The target is the regulatory protein GemA from Sphingobacteriaceae: MARTYTTIFAICKAHQLDYKDVVREYTGGETDSLRSLTDYQVENLEARLKALSKGDFKPKPGDAQRKKFISLAGKMRWGTTTLQIVKALDNWCLKQKYRKKLNDLNEAELNVLLTVFEAKVYSQYLSGIHK

The starting binder is a nanobody, numbered sequentially along its chain: QVQLAETGGGLVQPGGARTLSCAASESIEDAFFAGWYRQAPGKPRELVAEIDIMDDKDYGDSLKGRFTISRDNAANTVNLQMNNLAPEDTALYYCNAEVEEGGNAVDYWGQGTQVTVSS

All structures and binding outcomes here are computer predictions rather than measurements.

## Mutant 1

Should F32->E/D58->F be adopted, the target is predicted to be held far more weakly than by the starting design, our first baseline. In the binder, F32 of CDR1 rests against the target's Y5, T6 and F9, while D58 of CDR2 forms a salt bridge with the target's K20. The mutant has no reliable docked position. Putting a charge beside aromatic rings and removing an ion pair could each be costly.

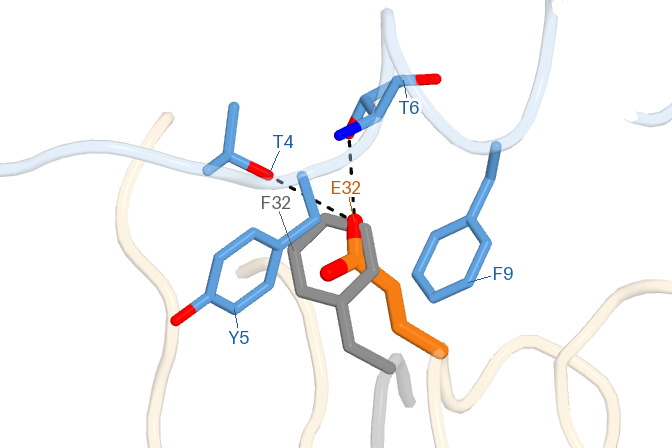
F32->E beside the target's T4, Y5, T6 and F9, with the old side chain gray, the new one orange and target residues blue. Each close-up shows one of several predicted models, with close polar atoms joined by dashes; a bond that most other predictions lack is treated as absent in the text.

## Mutant 2

The E29->R/A105->L variant performs far worse than the baseline in the prediction. E29 in CDR1 has a backbone hydrogen bond to the target's K87. A105 in CDR3 lies against the target's R3 and Y5, bonding backbone to backbone with R3. No trustworthy pose emerges. Leucine may crowd that close pairing, or arginine may repel K87.

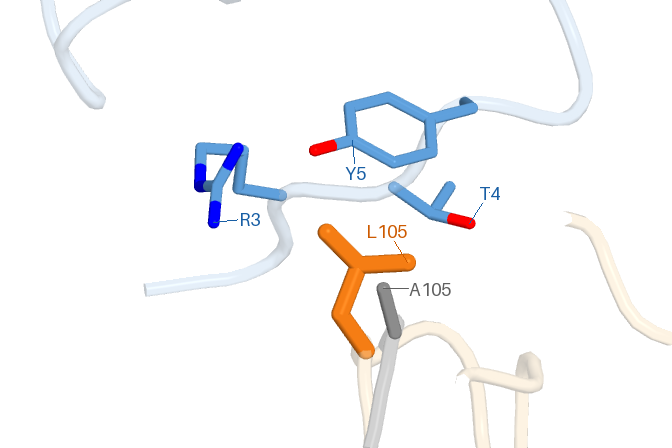
A105->L with the target's R3, T4 and Y5.

## Mutant 3

The predicted affinity of D30->R/F32->N sinks far below the baseline, and its placement is uncertain. D30 in CDR1 only grazes the target's K87, whereas F32 meets three target residues. Replacing that ring with a small polar amide is the likelier cause, although R30 also brings a positive charge toward the lysine.

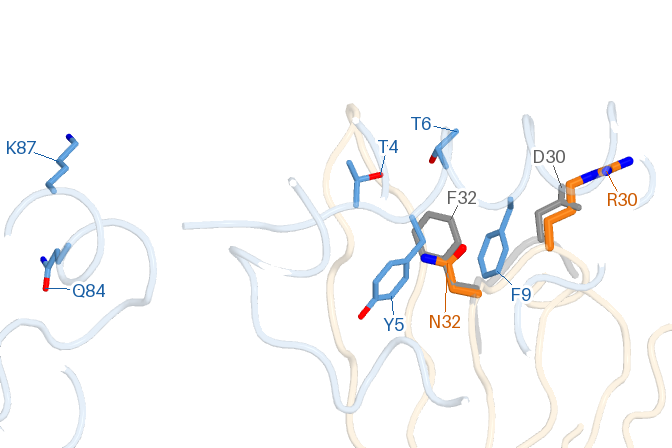
F32->N and D30->R with the target's T4, Y5, T6, F9, Q84 and K87.

## Mutant 4

F33->L/G103->K shows sharply reduced predicted binding. F33 in CDR1 nestles among the target's Y5, F9, L34 and R35, while G103 in CDR3 just brushes its R3 and T4. The mutant does not dock convincingly. Leucine stays hydrophobic but lacks the broad face of a ring, which may matter here. Lysine could also stiffen CDR3 or repel R3.

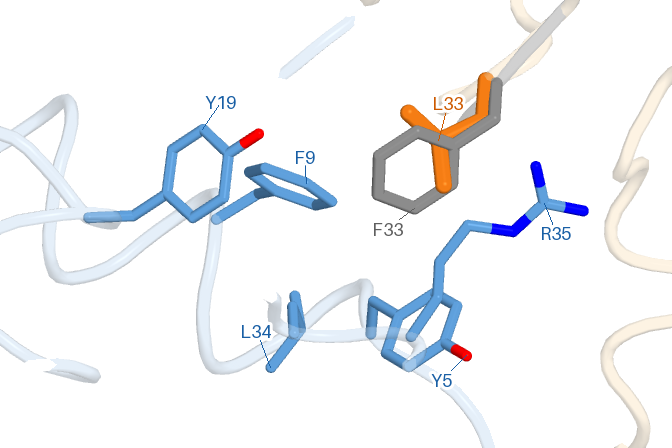
F33->L, overlaid on the earlier design's pose, with the target's Y5, F9, Y19, L34 and R35.

## Mutant 5

For F33->A/D55->Q, the prediction is a large setback, with no dependable pose. D55 in CDR2 has no lasting contact with the target, so suspicion falls mainly on position 33. Alanine's methyl group would leave most of the space among the target's Y5, F9, L34 and R35 empty.

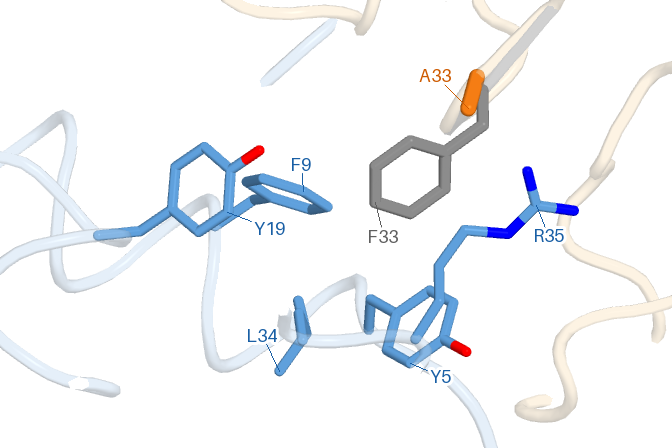
F33->A, overlaid on the earlier design's pose, with the target's Y5, F9, Y19, L34 and R35.

## Mutant 6

With D30->S/D107->Q, the modelled complex seems more tightly bound, and this becomes the baseline. S30 gives up the faint contact with the target's K87. In CDR3, the salt bridge from D107 to the target's R35 dwindles to a light touch from Q107.

These losses do not explain the gain. The binder's E50 and E98 also pair with R35, so a third acid may be unnecessary, but neither edit can be credited alone.

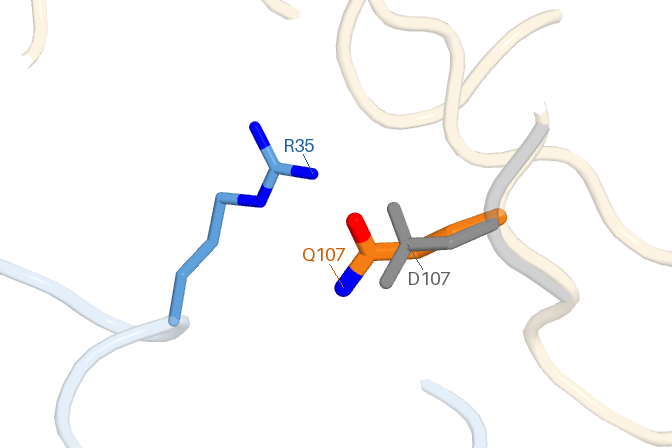
D107->Q beside the target's R35.

## Mutant 7

Should F32->L/F33->L be adopted, the hold on the target is expected to be much weaker. In the new baseline, both binder rings contact the target's Y5 and F9, with F32 also reaching T6 and F33 reaching R35. With two leucines, the pose becomes unreliable. Hydrophobicity alone seems insufficient for this aromatic patch.

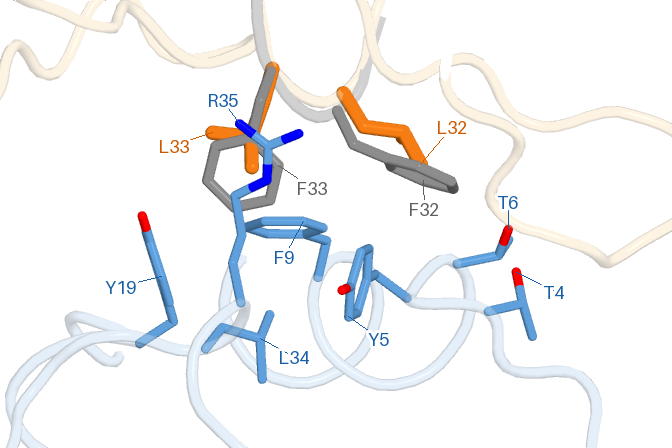
F32->L and F33->L, overlaid on the earlier design's pose, with the target's T4, Y5, T6, F9, Y19, L34 and R35.

## Mutant 8

F32->L/E98->D is predicted to perform far worse than the baseline, with no well-defined pose. E98 in CDR3 lies against the target's Y5 and R35 and forms a salt bridge with the latter. Aspartate keeps the charge but is one carbon shorter, so it may not reach. The loss of the F32 ring could equally be responsible.

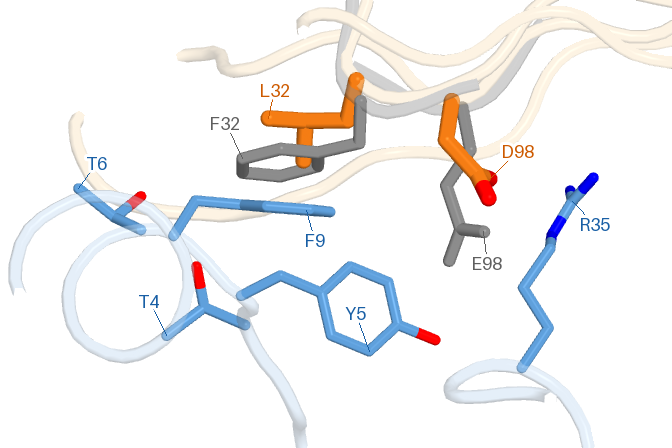
F32->L and E98->D, overlaid on the earlier design's pose, with the target's T4, Y5, T6, F9 and R35.

## Mutant 9

The computed affinity of F33->W/Q107->N rises above the baseline, and both edits are carried forward alongside S30. W33 keeps the contacts with the target's Y5, F9 and R35 and regains L34, which F33 touches in the starting design. N107 makes no steady contact.

Elsewhere, the binder's N96 loses its hydrogen bond to R35, and E98 stops nestling against Y5 and R35, though its salt bridge survives. The larger indole ring plausibly outweighs these losses by filling the site better, but its effect is not isolated.

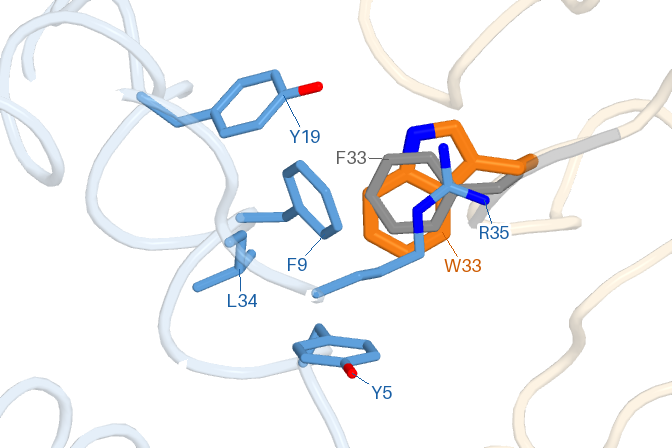
F33->W with the target's Y5, F9, Y19, L34 and R35.

## Mutant 10

I53->L/N104->H shows essentially unchanged predicted binding, so the baseline stays. In CDR2, L53 leans on the target's F9 as isoleucine does and adds a backbone hydrogen bond to its K13. In CDR3, H104 preserves the contact with the target's A2. Both positions appear to tolerate these swaps, and the extra bond brings no evident net benefit.

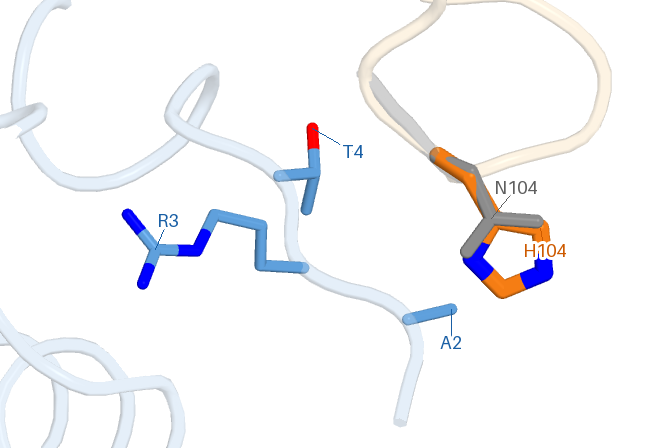
N104->H with the target's A2, R3 and T4.

## Mutant 11

F32->I/E100->L amounts to a major predicted setback and cannot be placed with confidence. In the baseline, E100 in CDR3 hydrogen-bonds to the target's T4 and T6 and rests against T6. A leucine side chain cannot bond to threonine hydroxyls, and isoleucine lacks the flat ring of F32. Both edits probably loosen the grip on the target's N-terminal stretch.

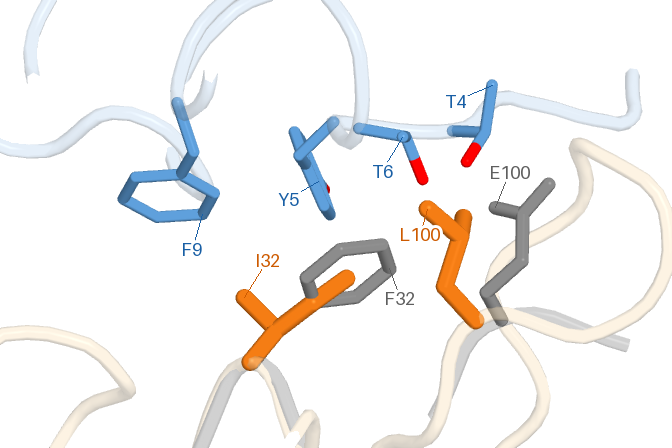
E100->L and F32->I, overlaid on the earlier design's pose, with the target's T4, Y5, T6 and F9.

## Mutant 12

With F32->Y/E100->G, the modelled complex seems much more loosely bound. This mutant does retain a pose. Y32 keeps the ring contacts with the target's Y5, T6 and F9, and adds hydrogen bonds to T4 and T6 and to the backbone of Y5 and T6. G100 has no persistent contact.

Losing the glutamate, or making CDR3 more flexible, may cost more than tyrosine supplies, though tyrosine could itself be unfavorable. New hydrogen bonds do not guarantee a better interface.

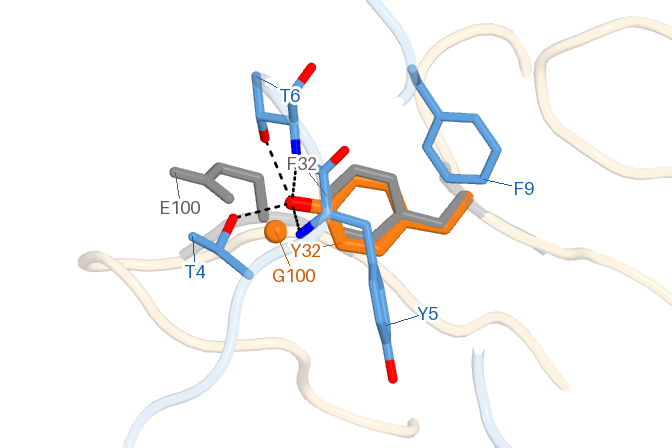
F32->Y and E100->G with the target's T4, Y5, T6 and F9.

## Mutant 13

Should E50->G/D58->Y be adopted, the target is predicted to be held far less firmly. These CDR2 edits remove two salt bridges, from E50 to the target's R35 and from D58 to its K20, and no credible pose remains. As in mutant 1, an aromatic residue at 58 accompanies a steep drop, consistent with K20 preferring an acidic partner.

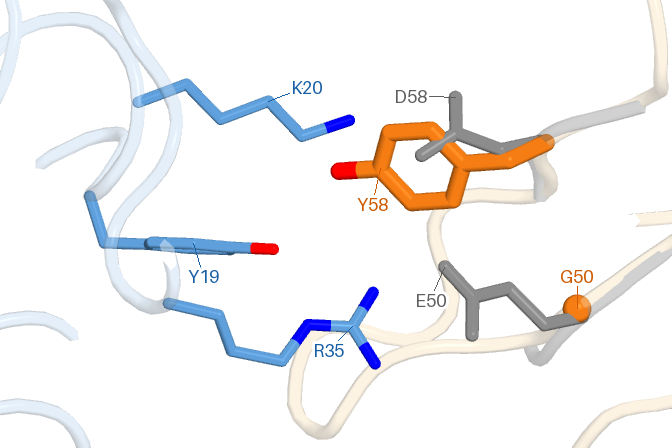
D58->Y and E50->G, overlaid on the earlier design's pose, with the target's Y19, K20 and R35.

## Mutant 14

W33->P/E50->Y performs far below the baseline in the prediction, and its docking is unresolved. Proline removes the large surface facing the target's Y5, F9, L34 and R35 and may distort the binder's backbone. Tyrosine cannot replace the charge of E50. R35 would thus lose both an aromatic neighbor and an ionic partner.

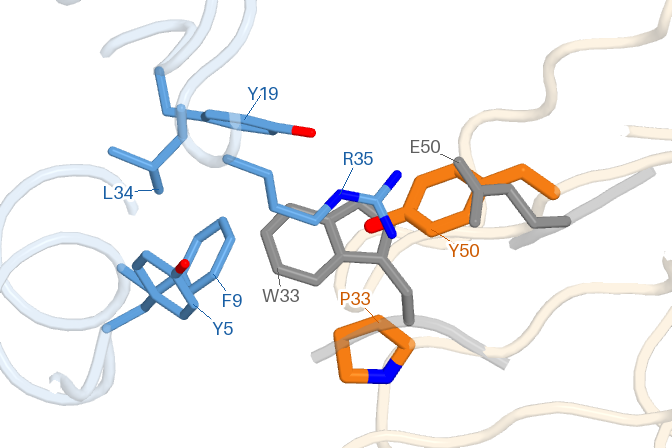
W33->P and E50->Y, overlaid on the earlier design's pose, with the target's Y5, F9, Y19, L34 and R35.

## Mutant 15

The predicted affinity of F32->L/M54->V falls far below the baseline, with no settled pose. M54 in CDR2 extends among the target's helical residues F9, C12, K13 and Y19. Short, branched valine probably cannot span them as flexible methionine does. However, L32 also appears in two other heavy losses, so the cost of valine itself is unknown.

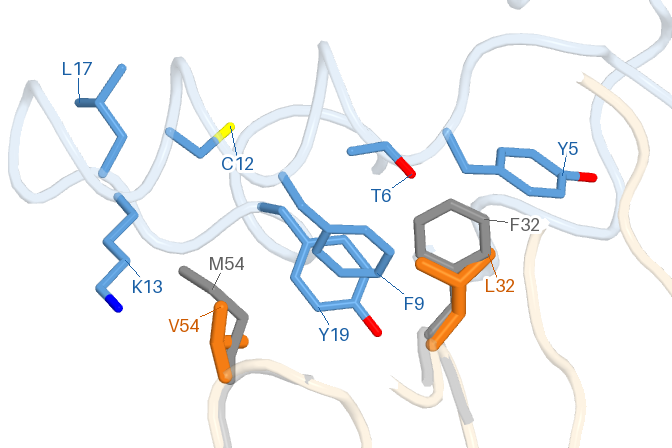
M54->V and F32->L with the target's Y5, T6, F9, C12, K13, L17 and Y19.

## What this target wants

The best design is mutant 9, which differs from the start by D30->S/F33->W/D107->N: QVQLAETGGGLVQPGGARTLSCAASESIESAFWAGWYRQAPGKPRELVAEIDIMDDKDYGDSLKGRFTISRDNAANTVNLQMNNLAPEDTALYYCNAEVEEGGNAVNYWGQGTQVTVSS

It is predicted to bind far better than the starting design, with moderate confidence in the modelled interface.

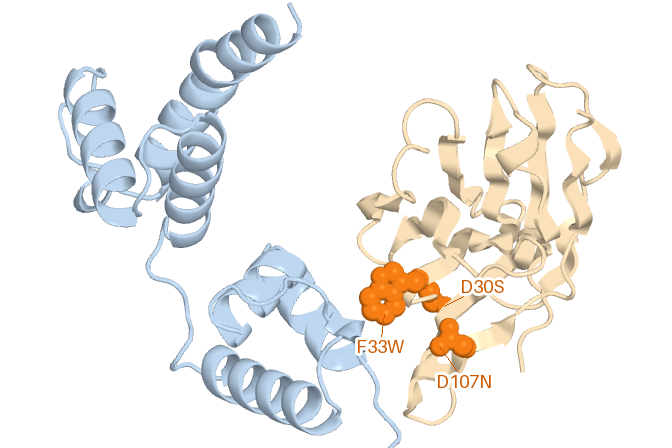
The whole final complex, with the target pale blue, the binder pale orange and side chains that differ from the start as orange spheres.

The predictions favor an aromatic core, with the binder's F32 and W33 against the target's Y5 and F9, and W33 extending to L34 and R35. Beside it, isoleucine or leucine at binder position 53 covers F9, and the long M54 reaches F9, C12, K13 and Y19.

Around this core, they favor keeping the binder's acids: E50 and E98 for the target's R35, D58 for K20, and E100 for T4 and T6. A small A105 suits the backbone pairing with the target's R3. The binder's D52 hydrogen-bonds to Y19 and its D56 sits near the like-charged D18, but neither is tested. Neutral polar residues serve at binder positions 30 and 107, and 104 accepts asparagine or histidine.

Because every mutant carries two edits, these preferences remain inferences. The predictions argue against nonaromatic residues at 32 or 33, bulk at 105, and shortening or neutralizing the acids at 50, 58, 98 and 100.